# Designing a minibinder for a YlbF family regulator

The target is a YlbF family regulator from Bacillota: MDLKDITKELYQGSKRLEEGSQDIFLLAKAAAETERDYRVALAKEKIRLRDEKMPVGLIEDVARGNIADLRFQRDLAREKYIAARDSLKAIAVQINALQSILRIQNEV

Our starting binder is: QRVSEMTEEQRETAAREAHRRAVDVMDNEPNPIVRRRRTRHYIVLGYAGLTGEEPEEVFASFDAEQ

Co-folded model of the target and the binder:
């Protein structure tokens, strides 16, 4: 891997990491908001089912089924955040490897 | 000073200095945002010195490839 390749990969990797770090904040916020929305809806649905005399052992499962769309949105936002975080970690590892190569070439 | 106005010896000296500064930033800057931005800056300057291209041309070339 020559110096031109190392420089380009470091530049592009660093730009992707910086841009992704800004984007990951928005994904983290969406994950938190959808979690809150799901938890609020779940609590309300459990109360509604209790008021309708649903057997206590069934309340959790039936409530989750009834608000499945909100669970899907929470799961999707969570998975998007995790995928982005893991991608940024992989980019950071690649940058560290390229920096080590640059250090070795500079020591000569 | 513009790279086009430098001799080959001047460009090589500037490139070695820029790479040294890049390594210094990589090792010593604790803020990861600042570290990455400064490292990017110095590696482009080093590359420009070695190839004879102006730094803005190198930035534009790298950005156009993505």
């Amino acid at each position: 891997m020559d110096l031109k390749d190392i420089t380009k990969e470091l530049y592009q990797g660093s730009k992707r990491l910086e841009e992704g770090s800004q984007d990951i904040f928005l994904l983290a916020k969406a994950a938190a908001e959808t979690e809150r929305d799901y938890r609020v809806a779940l609590a309300k649905e459990k109360i509604r089912l209790r008021d309708e005399k649903m057997p206590v052992g069934l309340i959790e499962d039936v409530a989750r089924g009834n608000i499945a769309d909100l669970r899907f949105q929470r799961d999707l936002a969570r998975e998007k955040y995790i995928a982005a975080r893991d991608s940024l970690k992989a980019i950071a590892v690649q940058i560290n490897a390229l920096q080590s190569i640059l250090r070795i070439q500079n020591e000569v | 000073q513009r790279v086009s106005e430098m001799t080959e010896e001047q460009r090589e000296t500037a490139a070695r200095e820029a790479h040294r500064r890049a390594v210094d930033v990589m090792d010593n800057e604790p803020n990861p945002i600042v570290r990455r931005r400064r490292t990017r800056h110095y590696i482009v300057l080093g590359y420009a010195g070695l190839t004879g291209e102006e730094p803005e041309e190198v930035f534009a070339s790298f950005d156009a490839e993505q």

All structures and binding effects here are predicted from modelled interfaces, not measured.

## Along the binder's three helices

Let's talk about histidine 19 to methionine, together with leucine 50 to phenylalanine. The pair is predicted to hurt binding. In the parent, meaning our best design so far, His19 rests against target Asn106 and Leu50 against target Leu3. The mutant has no reliable pose, so we cannot read new contacts or divide the blame. We keep the parent.

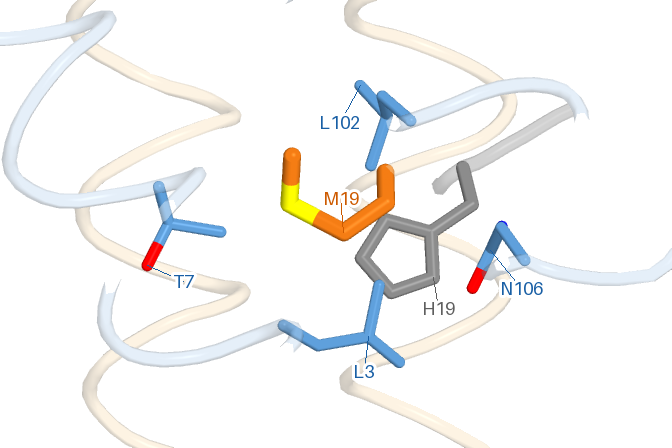
Histidine 19 to methionine, with the old side chain gray, the new one orange, and target Leu3, Thr7, Leu102 and Asn106 blue. Only one of the repeated predictions is pictured each time, with dashes for its possible hydrogen bonds; some don't hold up in repeat predictions, and the text doesn't count them.

For the mutant combining phenylalanine 62 to histidine with aspartate 63 to asparagine, predicted affinity falls. The parent's Phe62 lies against target Thr7, Lys8 and Tyr11, and its Asp63 hydrogen-bonds to that tyrosine. A smaller, more polar ring may cover this patch less well, but the mutant's placement is uncertain and the two effects cannot be separated.

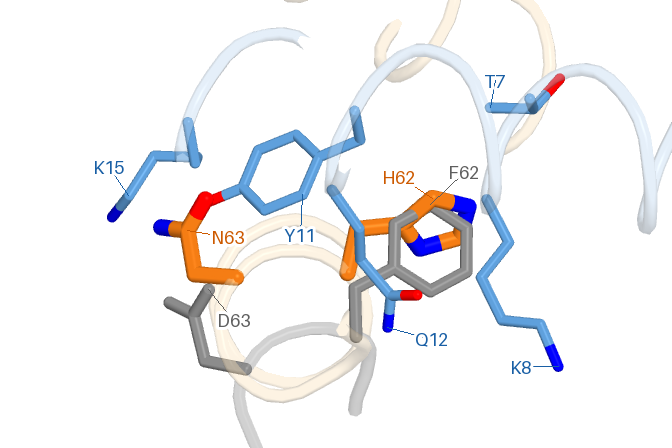
Phenylalanine 62 to histidine and aspartate 63 to asparagine, laid onto the parent's pose near target Lys8, Tyr11 and Lys15.

With histidine 19 to glutamine and aspartate 27 to arginine, the modelled interaction loses strength against the parent. Besides altering the neighbour of target Asn106, this pair puts a positive charge where Asp27 makes a salt bridge with target Arg103. Repulsion is plausible, though with two substitutions and no dependable structure it remains a guess.

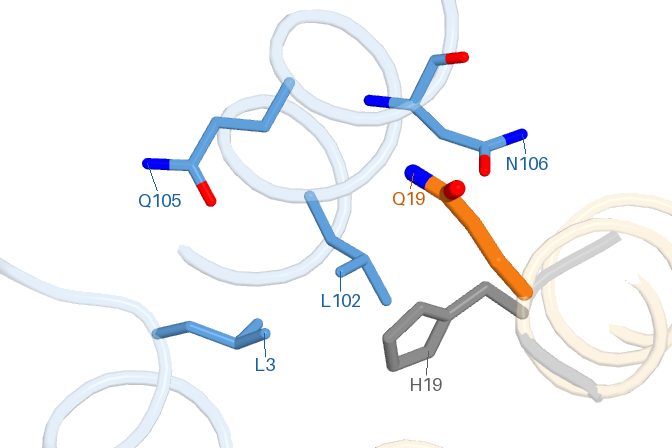
Histidine 19 to glutamine, laid onto the parent's pose near target Leu3, Leu102, Gln105 and Asn106.

## Around target Tyr11

With phenylalanine 59 to leucine installed, we get a binder that is predicted to be superior. Both side chains reach from the third helix to target Tyr11, so that contact alone does not explain the gain. Elsewhere, binder Arg16 adds a backbone hydrogen bond with target Asn106, and binder His19 and Val23 meet target Thr7 and Leu102 respectively, while some other packing on target Thr7 and Tyr11 is lost. Perhaps the smaller residue lets the binder settle differently. This mutant becomes the parent.

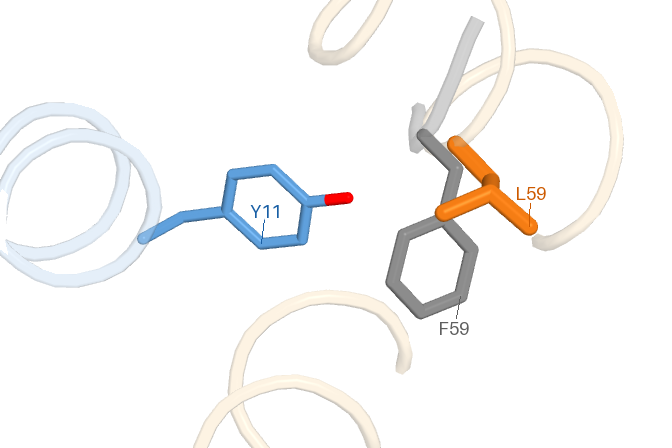
Phenylalanine 59 to leucine, beside target Tyr11.

Against the target, the arginine 40 to lysine mutant is predicted to perform far worse than the parent. From the second helix, Arg40 lies along target Tyr11, Ser14 and Lys15, hydrogen-bonds to the serine and forms a salt bridge with target Glu18. Lysine keeps the charge, yet no convincing complex emerges. That suggests arginine's reach and its flat guanidinium group matter.

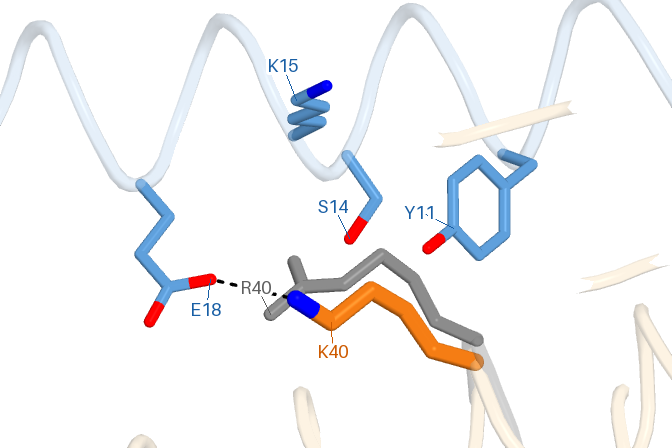
Arginine 40 to lysine, with target Tyr11, Ser14, Lys15 and Glu18.

As far as predicted binding goes, arginine 40 to phenylalanine is severely detrimental. The ring is flat, but it can supply neither the hydrogen bond to target Ser14 nor the salt bridge to target Glu18, and the binder again has no clear placement. The site seems to want arginine's shape and polar chemistry together, so Arg40 stays.

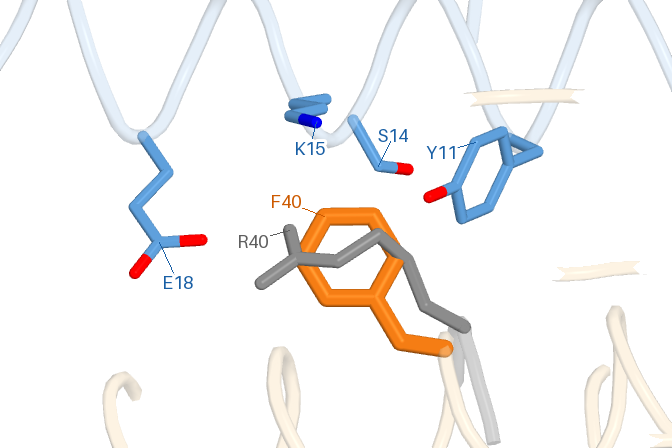
Arginine 40 to phenylalanine, with target Tyr11, Ser14, Lys15 and Glu18.

## Facing the target's terminal helices

Let's talk about leucine 50 to phenylalanine on its own. It hurts predicted binding badly. The parent's Leu50 sits against target Leu3 and Lys4, whereas the mutant cannot be placed with confidence. Both residues are hydrophobic, so the likelier problem is the larger, rigid ring. It may also have contributed to the loss in our first mutant.

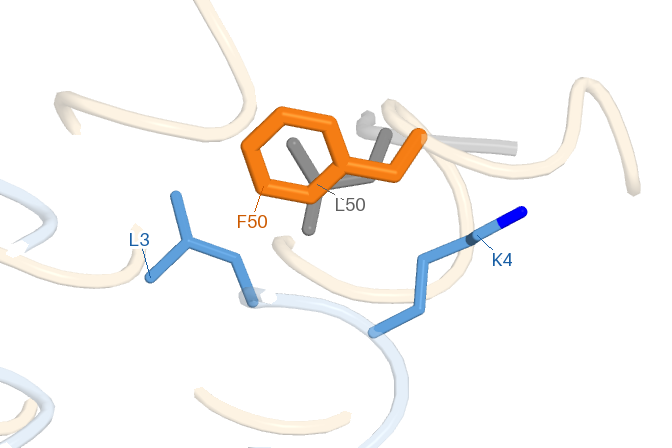
Leucine 50 to phenylalanine, beside target Leu3 and Lys4.

For the methionine 26 to tyrosine mutant, computed affinity falls sharply. Met26, on the binder's first helix, leans on target Gln99. We have no trustworthy pose for the tyrosine, but a bulky ring with a hydroxyl may not fit where a flexible methionine does.

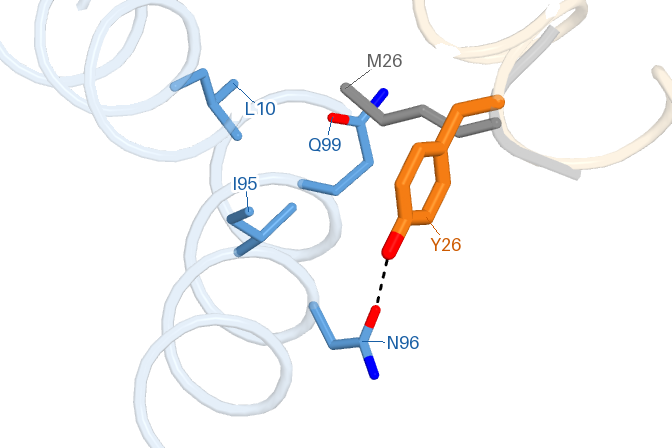
Methionine 26 to tyrosine, among target Leu10, Ile95, Asn96 and Gln99.

The modelled interaction of the alanine 15 to lysine mutant loses a great deal of strength. Ala15 only grazes target Asn106, and with lysine there the binding arrangement becomes uncertain. A residue that makes little contact may still need to be small. The parent is unchanged.

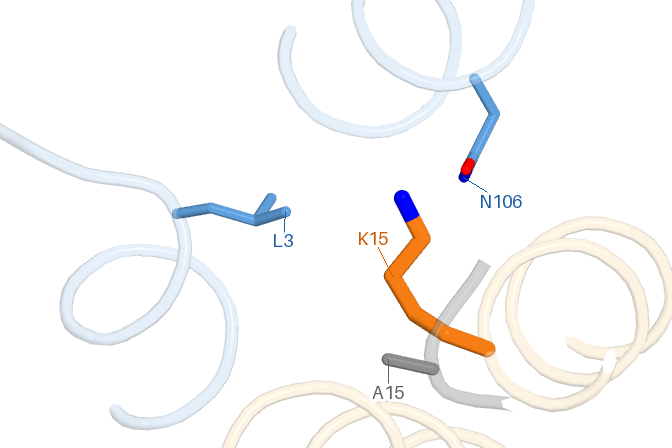
Alanine 15 to lysine, near target Leu3 and Asn106.

With valine 23 to leucine installed, the binder is expected to prove superior. Val23 contacts target Leu102 and Arg103; leucine keeps both and also reaches target Gln99. Its extra carbon probably fills the space between the helices better. Farther away, binder Asp63 gains a salt bridge with target Lys15, and binder Arg40 no longer sits close to that lysine's like charge. We carry Leu23 forward.

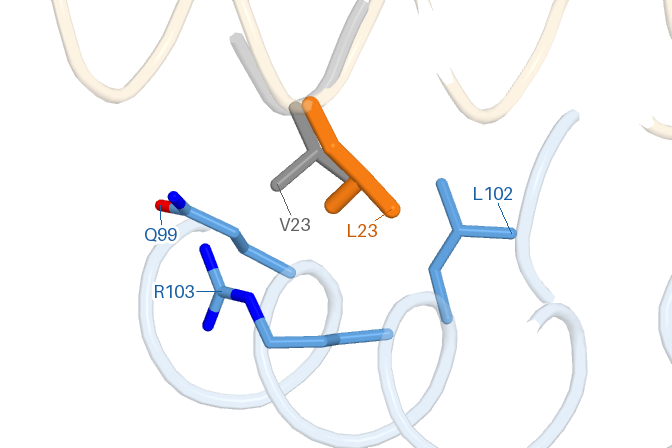
Valine 23 to leucine, against target Gln99, Leu102 and Arg103.

## Along the target's first helix

The mutant pairing arginine 36 to serine with isoleucine 43 to leucine is predicted to perform better than the parent. Arg36 lies against target Leu17 and Glu18 and has a backbone hydrogen bond with target Ser14. Serine gives up the leucine contact but hydrogen-bonds to target Glu18 and to both the side chain and backbone of target Ser14, while binder Arg40 loses its own bond to that residue.

Leu43, meanwhile, keeps isoleucine's contacts with target Thr7 and Leu10 and adds target Tyr11. The new hydrogen bonds, the wider packing or both could account for the gain. Both substitutions enter the parent.

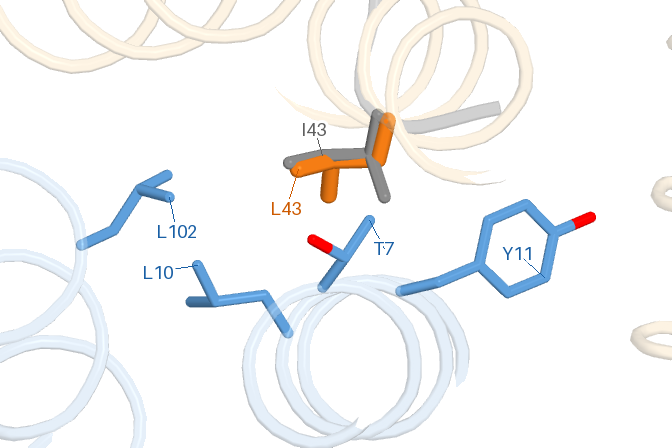
Isoleucine 43 to leucine, among target Thr7, Leu10, Tyr11 and Leu102.

As far as predicted binding goes, arginine 2 to serine with leucine 59 to lysine is neutral. Binder position 2 lies in a loop and makes no lasting target contact either way. Lys59 only brushes target Tyr11, which leucine packs against, while binder Asp63 gains a backbone hydrogen bond with target Lys15. Close packing at position 59 therefore looks dispensable. We keep the parent.

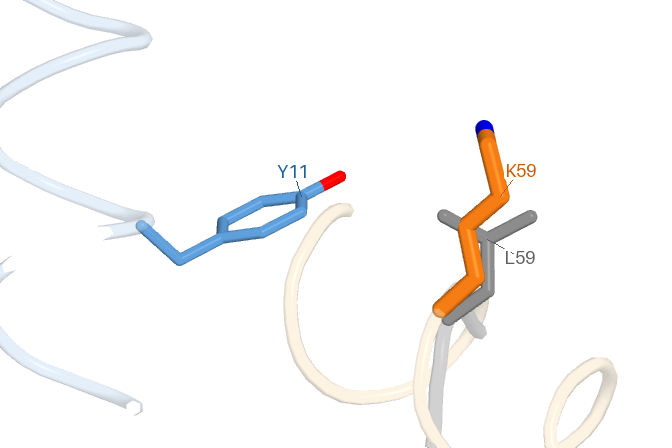
Leucine 59 to lysine, beside target Tyr11.

## The contact face of the binder's first helix

Let's talk about histidine 19 to leucine. It leaves predicted binding about the same. His19 touches target Leu3, Thr7, Leu102 and Asn106, hydrogen-bonding to the threonine and asparagine. Leucine preserves the packing without those bonds, and new hydrogen bonds from binder Arg16 and Arg40 to the target's backbone may compensate. His19 stays.

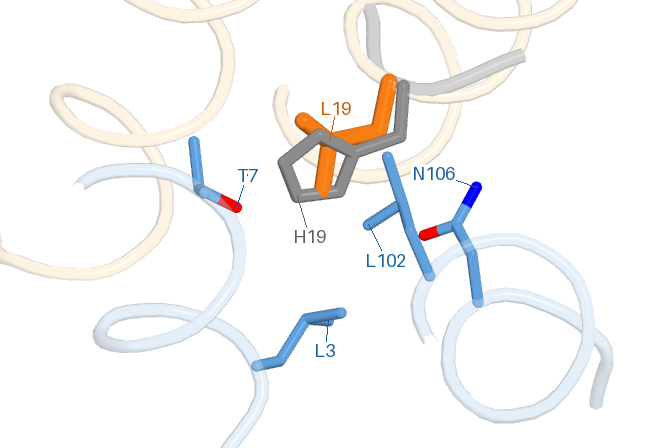
Histidine 19 to leucine, among target Leu3, Thr7, Leu102 and Asn106.

For the methionine 26 to leucine mutant, predicted affinity stays level. Leucine rests on target Gln99 just as methionine does. Set beside the tyrosine result, this suggests room for a medium aliphatic side chain but not a large ring. We retain Met26.

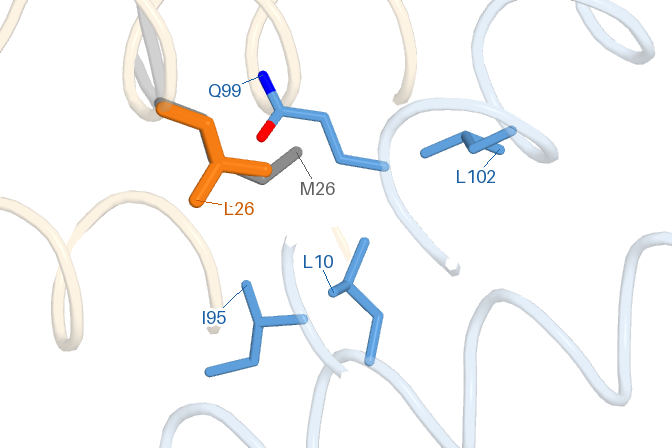
Methionine 26 to leucine, among target Leu10, Ile95, Gln99 and Leu102.

The modelled interaction of the aspartate 27 to tryptophan mutant keeps roughly the parent's strength. Asp27 hydrogen-bonds to target Gln99 and forms a salt bridge with target Arg103; tryptophan merely skims the arginine, while binder Leu23 picks up contact with the glutamine. The polar bonds may bring little net benefit, as often happens where water competes. The substitution is not adopted.

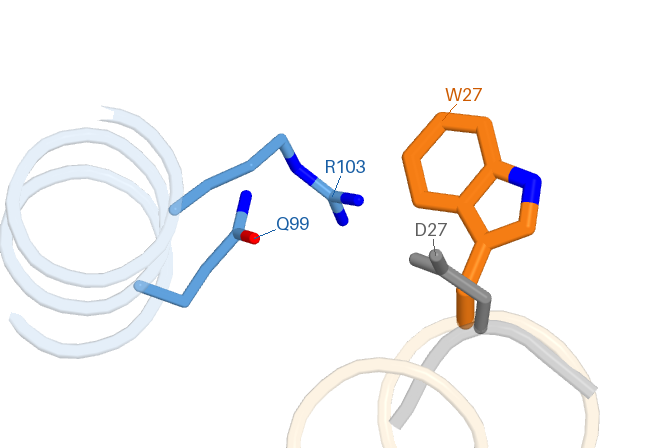
Aspartate 27 to tryptophan, near target Gln99 and Arg103.

Against the target, the histidine 19 to valine mutant is predicted to perform on par with the parent. Valine still meets target Leu102 and Asn106, but loses histidine's hydrogen bonds and its reach to target Leu3 and Thr7. Shifts elsewhere, including binder Met26 meeting target Leu10, may offset this. The parent stands.

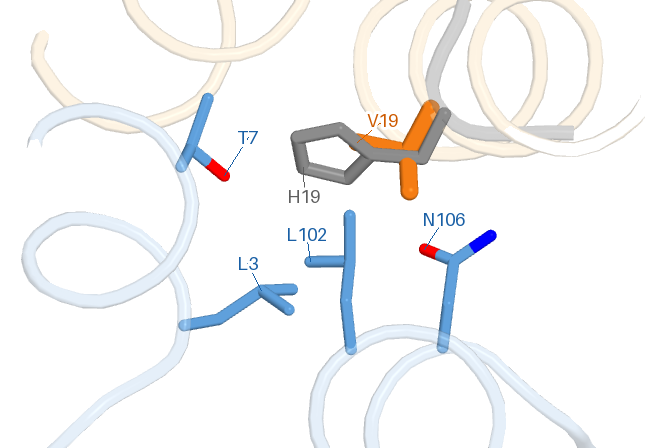
Histidine 19 to valine, with target Leu3, Thr7, Leu102 and Asn106.

## The whole interface

The best design combines phenylalanine 59 to leucine, valine 23 to leucine, arginine 36 to serine and isoleucine 43 to leucine. Its interface is modelled with confidence, and it is predicted to bind far better than the start.

Its sequence is: QRVSEMTEEQRETAAREAHRRALDVMDNEPNPIVRSRRTRHYLVLGYAGLTGEEPEEVLASFDAEQ

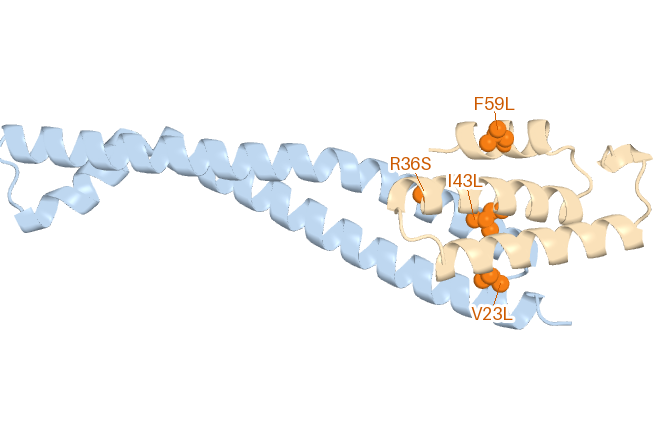
The final complex, with the target pale blue, the binder pale orange and side chains that differ from the start as orange spheres.

So what does this target want? The predictions favor arginine at binder position 40, spanning target Tyr11 to Glu18, and leucines at 23 and 50 against the target's terminal helices. They favor Ser36 and Leu43 as a pair, and leucine over phenylalanine at 59. Binder Val44, Tyr47 and Phe62 add packing, and binder Arg37, Asp63 and Glu65 add salt bridges, though none of these is tested alone.

There is some freedom in the binder: position 19 accepts histidine, leucine or valine, 26 accepts methionine or leucine, and 27 can do without its salt bridge. The predictions argue against trading Arg40 for lysine or phenylalanine, placing large aromatic rings at 26 or 50, and putting a long, charged side chain at 15.